# Changing a nanobody against an ArnR1-like protein

The target is an ArnR1-like winged helix-turn-helix domain-containing protein from Thermoprotei.

Target sequence: MDKRSNSISIDLNVIFRILDVISDQQPHIVNEITAKAGLSKATAVKYIPLLELLGLVEIRGRKPKRVLITEKGLRIYTEMLKLYGLLGIQVP

Starting nanobody, numbered sequentially: QVQLQESGGGLVQAGGSLRLSCAASGRTLSNRPMGWYRQAPGKERELVATILKGDGTVYADSVRGRFTIARDNAKNTVYLQMNSLNPEDTAVYYCNAFARDSESGGIEFYWGQGTQVTVSS

In silico complex, binder last:
Amino acid sequence: MDKRSNSISIDLNVIFRILDVISDQQPHIVNEITAKAGLSKATAVKYIPLLELLGLVEIRGRKPKRVLITEKGLRIYTEMLKLYGLLGIQVP
Amino acid sequence: QVQLQESGGGLVQAGGSLRLSCAASGRTLSNRPMGWYRQAPGKERELVATILKGDGTVYADSVRGRFTIARDNAKNTVYLQMNSLNPEDTAVYYCNAFARDSESGGIEFYWGQGTQVTVSS
Repeated sequence: MDKRSNSISIDLNVIFRILDVISDQQPHIVNEITAKAGLSKATAVKYIPLLELLGLVEIRGRKPKRVLITEKGLRIYTEMLKLYGLLGIQVP
Repeated sequence: QVQLQESGGGLVQAGGSLRLSCAASGRTLSNRPMGWYRQAPGKERELVATILKGDGTVYADSVRGRFTIARDNAKNTVYLQMNSLNPEDTAVYYCNAFARDSESGGIEFYWGQGTQVTVSS
């Protein structure tokens, strides 16, 4: 988003899709995450730094960059699973 | 496409143990989140235990230390070992599995039909 903006538009399903790919708690490279999460490169480039800012992932600066889910990220992912599960029970 | 079949429920005395099984058929669900929920009469369905991608586990506070979730990928089966059962554990236990379409991000949840666990005092 714009660097001077006070607001950020967040698509929670995009966050969920990224966290789902990395939920095995192993390091993943960005291109792998992009492909497995079904995201455009532009979307992944915007969201991965956002997830680091929110404390949901840790980025380790090697060639290539590696993304690892944090303890907070795993807790958030688990809560999202619960929400989607409850929605699935109530919605066909 | 995917069917979940629970087994192992029944009547047990307080302090006893049961082992629930959930066999998945149709498609392999290895490495997908799978777990157990329960619903007692007049109460909301609640999470009991989940096994995540990479075999990390999550438990409800009420069962922590007494219940253990495990997965056997060769048998496409998830287990819930329930020890030190008390009457408040009486419920229908449901197996669940999560899948996601990596292209669309579509989310699918699969539920078994449930197995009754009754703990008598």

All structures and binding effects described here are computed, not measured.

## Round 1: S104T

Following S104T, the predicted complex is about equally stable. Neither design settles into a reliable pose, so this CDR3 change has no contacts to interpret. The starting design remains the incumbent.

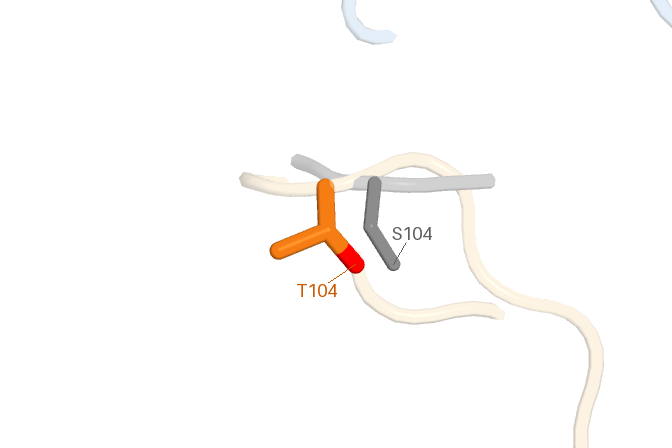
S104T, with no target residue near enough to draw; close-ups show old side chains gray, new ones orange and target residues blue. These views use one predicted model apiece and draw its polar contacts as dashes; the text goes by what most predictions agree on, which may be fewer bonds.

## Round 2: G54R, G56Y, I107L and E108I

Together, G54R, G56Y, I107L and E108I boost predicted affinity. A credible pose emerges. In CDR2, Arg54 rests against the target's Asp24 and Gln26, and Tyr56 against its Leu74. In CDR3, Leu107 meets the target's Phe16 and Val91, forming a backbone-to-backbone hydrogen bond with the latter, while Ile108 has no lasting contact. No single change can be credited, and all four enter the new incumbent.

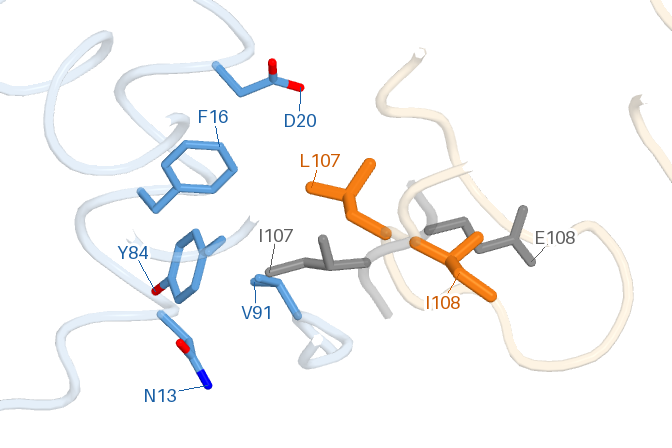
I107L and E108I, with target residues including Phe16, Asp20 and Val91.

## Round 3: R32N

R32N is expected to leave the complex essentially unchanged. CDR1 loses its salt bridge to the target's Asp20, and Leu107 leaves the target's Phe16. However, the binder's Arg100 no longer sits near the like-charged target Arg17, which may offset those losses. Arg32 stays.

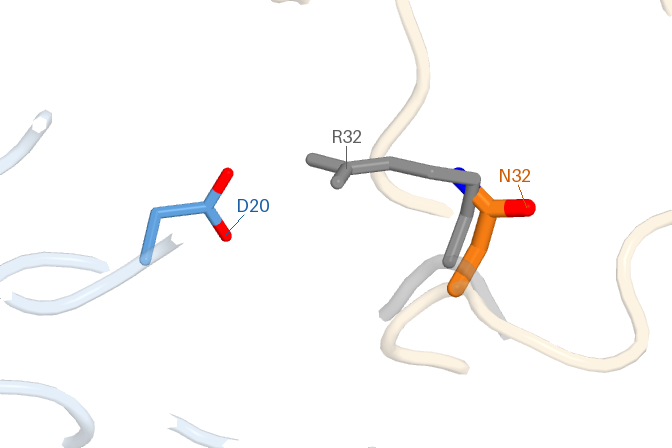
R32N, with the target's Asp20.

## Round 4: L52K

Following L52K, the predicted complex is far less stable. Leu52 in CDR2 lies against the target's Tyr77, whereas the lysine variant has no dependable pose. Burying a charge against this aromatic surface is probably costly, and Leu52 is retained.

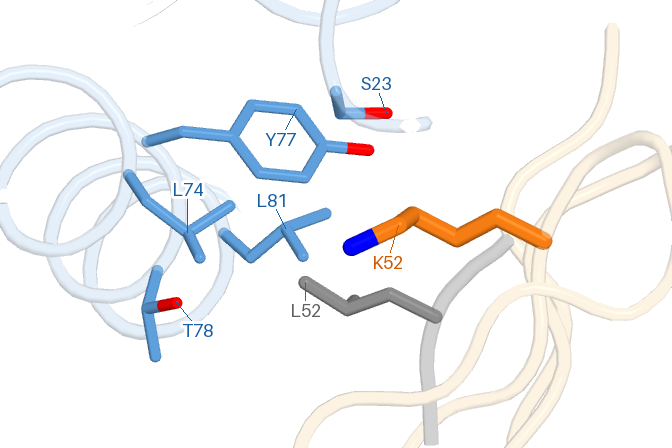
L52K, with target residues including Tyr77, Thr78 and Leu81.

## Round 5: R54G

The R54G mutation spares predicted affinity. Arg54's contacts with the target's Asp24 and Gln26 give way to a glancing touch on Gln25. The arginine therefore seems to have contributed little in round 2, though it remains in the incumbent.

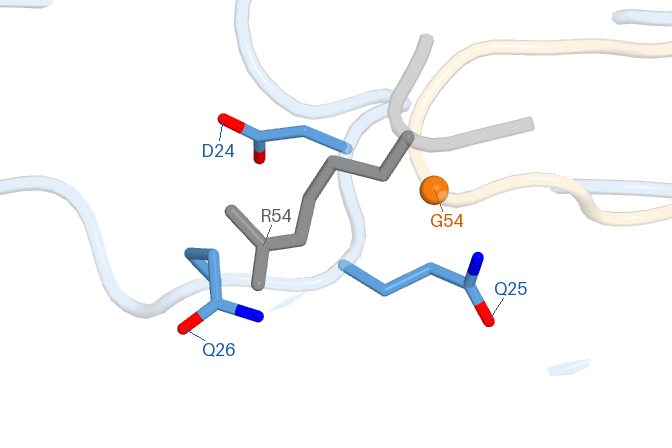
R54G, with the target's Asp24, Gln25 and Gln26.

## Round 6: F98L

F98L is expected to strengthen the complex. Both CDR3 side chains contact the target's Phe16 and Leu81, but the smaller leucine may let the binder seat better. The binder's Pro33 gains contact with the target's Tyr77, framework Tyr37 reaches its Leu86, and Lys53 forms a backbone hydrogen bond to its Gln25. Although Arg54 eases off the target's Asp24 and Leu107 off its Val91, the variant becomes the incumbent.

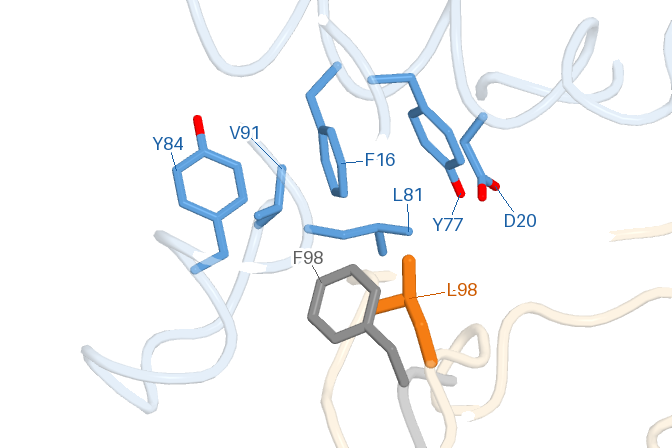
F98L, with target residues including Phe16 and Leu81.

## Round 7: L52F, K53Y, S104Q and F109S

Following L52F, K53Y, S104Q and F109S, the predicted complex is much less stable. No reliable pose survives. In the incumbent, Leu52 covers the target's Tyr77 and Thr78, Lys53 meets its Asp24 and Gln25, Ser104 grazes its Gln90, and Phe109 lies across its Leu81, Tyr84 and Gly85. This round cannot apportion the damage, and none of the changes is kept.

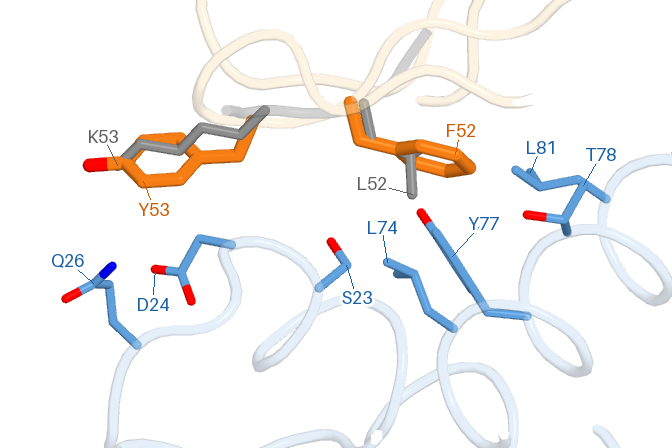
K53Y and L52F, with target residues including Asp24, Tyr77 and Thr78.

## Round 8: Y56W

The Y56W mutation compromises predicted affinity. Tyr56 hydrogen-bonds to the target's Glu71 while resting on Leu74 and Thr78. Tryptophan contacts Glu71, Leu74 and Arg75, giving up the hydrogen bond and the Thr78 contact. Tyrosine's hydroxyl and smaller ring appear to fit this helix better, so it stays.

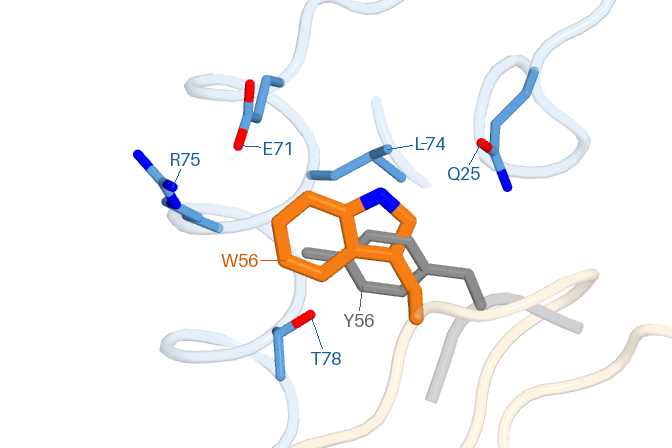
Y56W, with target residues including Glu71, Leu74, Arg75 and Thr78.

## Round 9: F109S

F109S is expected to weaken the complex severely. Without the CDR3 ring against the target's Leu81, Tyr84 and Gly85, no convincing pose forms. Glycine leaves room on a helix for a broad side chain, space that a small, polar serine presumably cannot fill. This change alone could explain round 7, and Phe109 is kept.

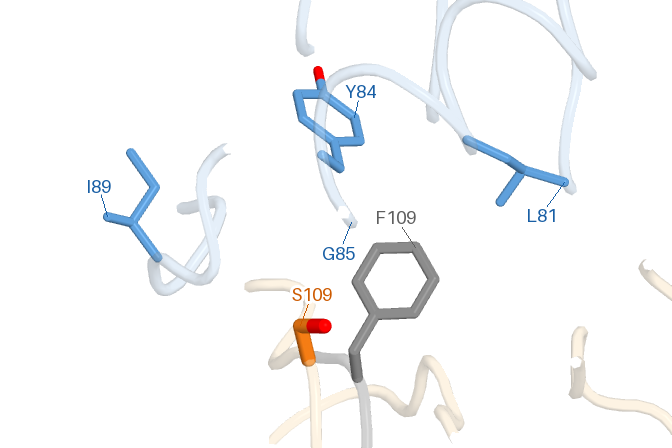
F109S, with the target's Leu81, Tyr84, Gly85 and Ile89.

## Round 10: Y56E

Following Y56E, the predicted complex is far less stable. Glutamate only brushes the target's Gln25 and Leu74, and may be repelled by Glu71, the tyrosine's hydrogen-bond partner. Elsewhere in CDR2, Leu52, Lys53 and Val58 lose their respective contacts with the target's Tyr77, Gln25 and Thr78. A new hydrogen bond from Arg100 to the backbone of the target's Lys36 does not compensate, and the incumbent stands.

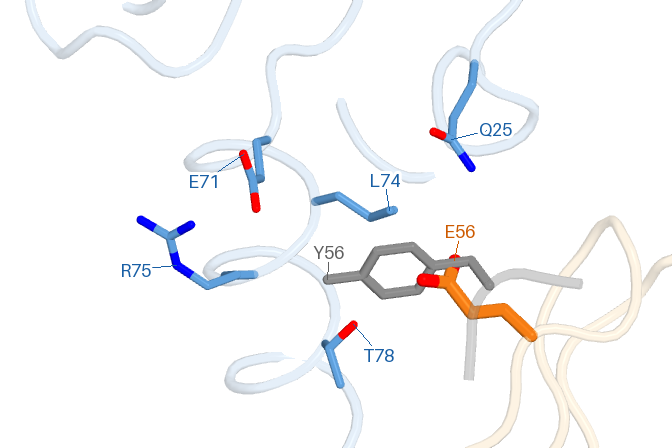
Y56E, with target residues including Gln25, Glu71, Leu74 and Thr78.

## Round 11: R54Y, Y56V, L107E and F109R

Combined, R54Y, Y56V, L107E and F109R sharply compromise predicted affinity. The pose becomes unreliable. Arg54 has only slight contacts to lose, but valine cannot supply Tyr56's ring or hydroxyl. Charges also replace Phe109 and Leu107, the latter lying against the target's Phe16 and acidic Asp20. Several causes are plausible, and the set is discarded.

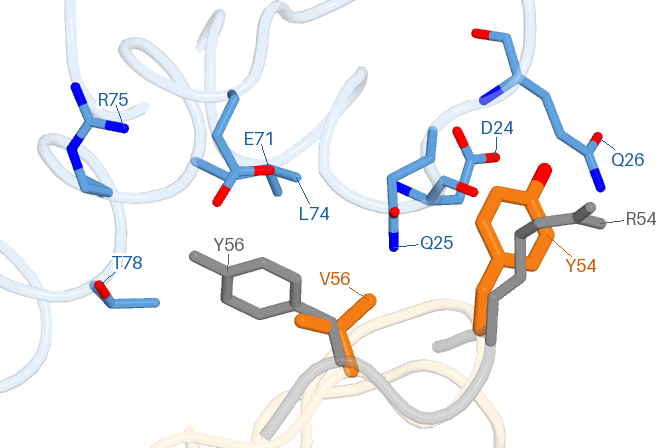
Y56V and R54Y, laid onto the incumbent's pose, with target residues including Gln25, Glu71 and Leu74.

## Round 12: K53P

K53P is expected to strengthen the complex greatly. Like lysine, proline contacts the target's Asp24 and makes a backbone hydrogen bond to Gln25, so the contacts do not explain the gain. Proline restricts backbone motion and may hold CDR2 in its bound shape. Pro53 joins the incumbent.

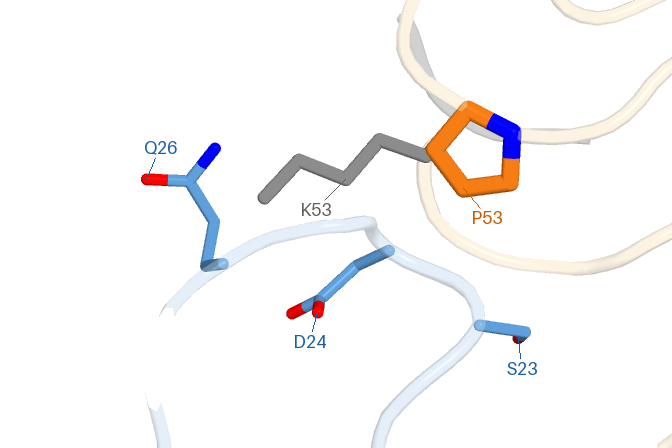
K53P, with the target's Ser23, Asp24 and Gln26.

## Round 13: S102E

Following S102E, the predicted complex is about as stable as before. Neither residue at this CDR3 position keeps contact with the target, so the added charge probably faces solvent. Ser102 remains.

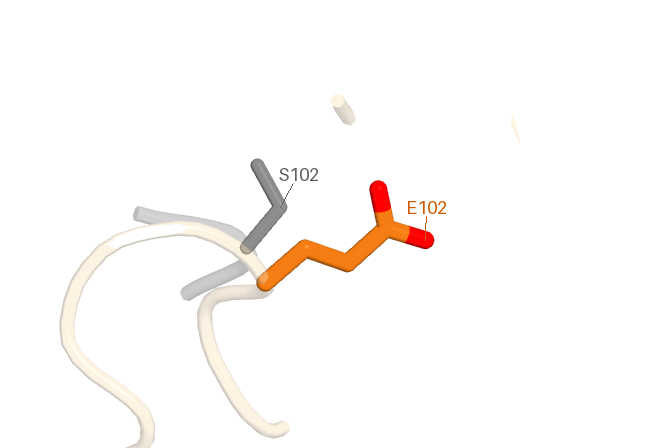
S102E, with no target residue near enough to draw.

## Round 14: A99V

The A99V mutation boosts predicted affinity. Neither side chain steadily touches the target, but neighboring Arg100 gains a salt bridge to the target's Asp20 and contact with Val21, despite approaching the positive Lys36. Branched valine may act indirectly by shaping CDR3, and it is carried forward.

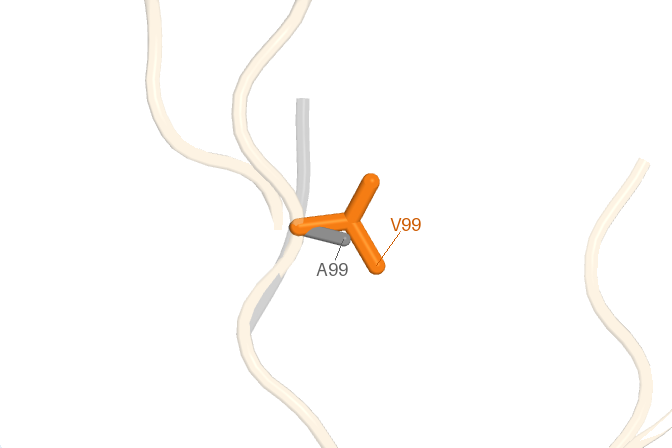
A99V, with no target residue near enough to draw.

## Round 15: S104T

S104T, now tried on a well-defined pose, is expected to leave the complex much the same. Serine and threonine both merely skim the target's Ala37 and Gly38, apparently leaving the extra methyl group little to do. Ser104 stays.

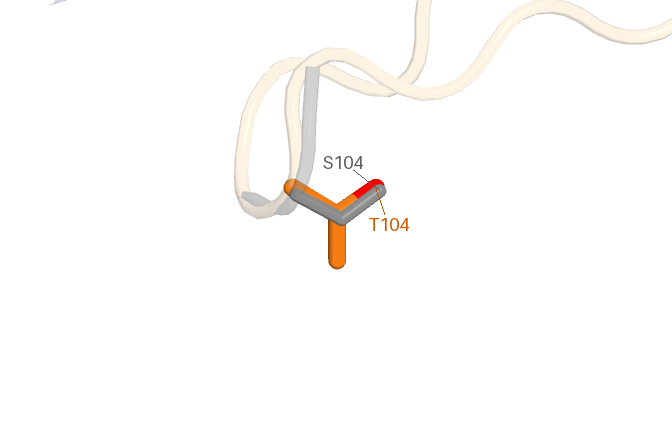
S104T, with no target residue close enough to appear.

## Round 16: P33L, T50P, L52I and S104N

Following P33L, T50P, L52I and S104N, the predicted complex is much less stable. Leu33 keeps the CDR1 contacts with the target's Tyr77 and Leu81, Pro50 moves onto Leu81, and Asn104 stays peripheral. Ile52 retains the target's Tyr77 but loses Thr78, as does Tyr56, while Arg54 leaves its Gln25. Framework Tyr37 shifts from the target's Leu86 to Leu81 and Gly85, and the binder's Glu44 takes up Leu86. The binder may be sitting differently, but no one change can be blamed, and all are dropped.

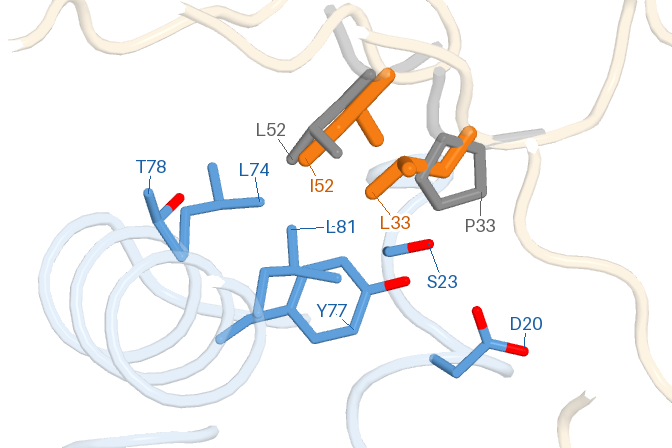
L52I and P33L, with target residues including Tyr77, Thr78 and Leu81.

## Round 17: L52E

The L52E mutation heavily compromises predicted affinity. Glutamate hydrogen-bonds to the target's Thr78 and touches Leu81 but abandons Tyr77. The binder's Pro33 also loses Tyr77, and Pro53 and Arg54 lose their hold on the target's Gln25. As with lysine, a charge seems ill suited to this largely nonpolar site, so Leu52 remains.

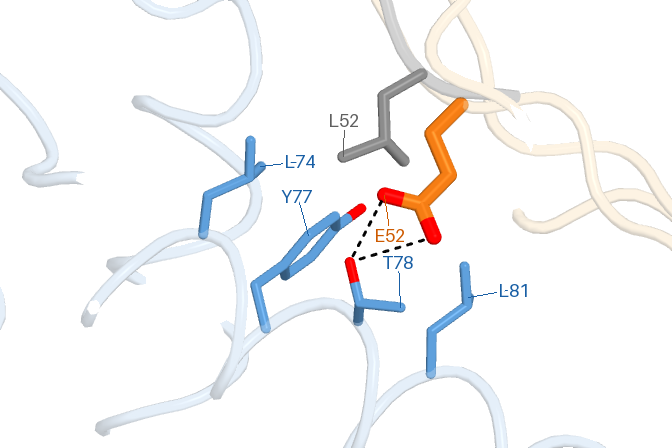
L52E, with the target's Leu74, Tyr77, Thr78 and Leu81.

## Round 18: L98Y

L98Y is expected to weaken the complex considerably. Tyrosine still contacts the target's Phe16 and Leu81, but Arg100, Leu107 and Phe109 lose the target's Val21, Arg17 and Leu81, respectively. Since leucine also outperforms phenylalanine here, an aromatic ring probably crowds the surrounding CDR3 residues. Leu98 is kept.

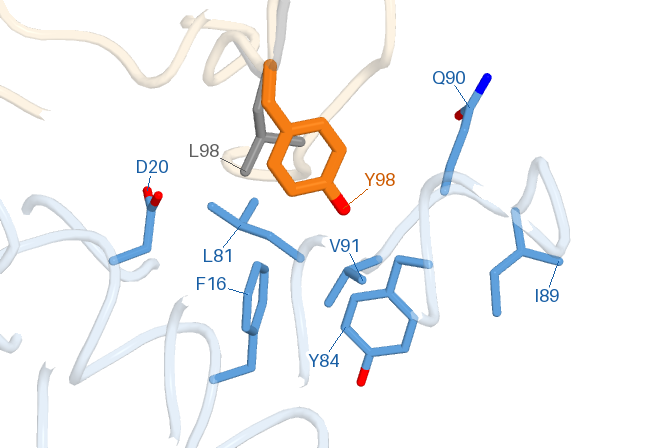
L98Y, with target residues including Phe16, Leu81 and Tyr84.

## The resulting design

The best design is the incumbent from round 14, carrying G54R, G56Y, I107L, E108I, F98L, K53P and A99V. It is predicted to bind far better than the starting nanobody, with a well-defined interface.

Final sequence: QVQLQESGGGLVQAGGSLRLSCAASGRTLSNRPMGWYRQAPGKERELVATILPRDYTVYADSVRGRFTIARDNAKNTVYLQMNSLNPEDTAVYYCNALVRDSESGGLIFYWGQGTQVTVSS

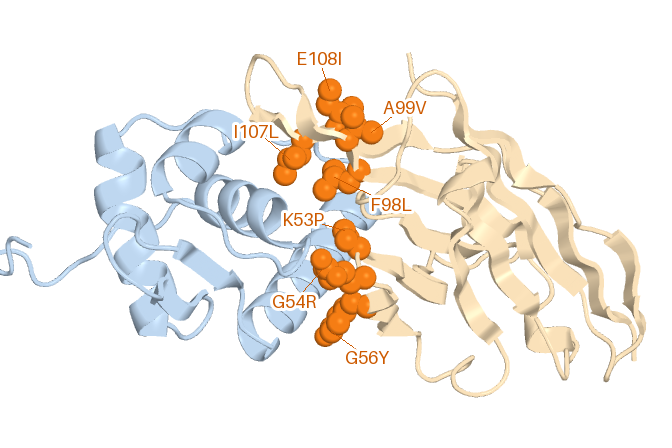
The final complex, with the target pale blue, the binder pale orange and side chains that differ from the start as orange spheres.

## What this target wants

The predictions favor closely fitted, mostly nonpolar side chains along the target's helix from Glu71 to Leu86 and on nearby Phe16. In the binder, that means leucine at 52 against the target's Tyr77 and Thr78, and tyrosine at 56 to cover Leu74 and hydrogen-bond to Glu71. It also means leucine at 98 against the target's Phe16 and Leu81, and phenylalanine at 109 over Leu81, Tyr84 and Gly85. The binder's Leu107 adds nonpolar contact and a backbone bond to the target's Val91, though it is never changed alone.

The predictions also favor proline at binder position 53 and valine at 99, probably for loop shape, with the valine apparently helping Arg100 reach the target's Asp20. Positions 32, 54, 102 and 104 tolerate the single changes tried. They disfavor either charge at 52, glutamate or the bulkier tryptophan at 56, aromatic rings at 98, and a small polar residue at 109.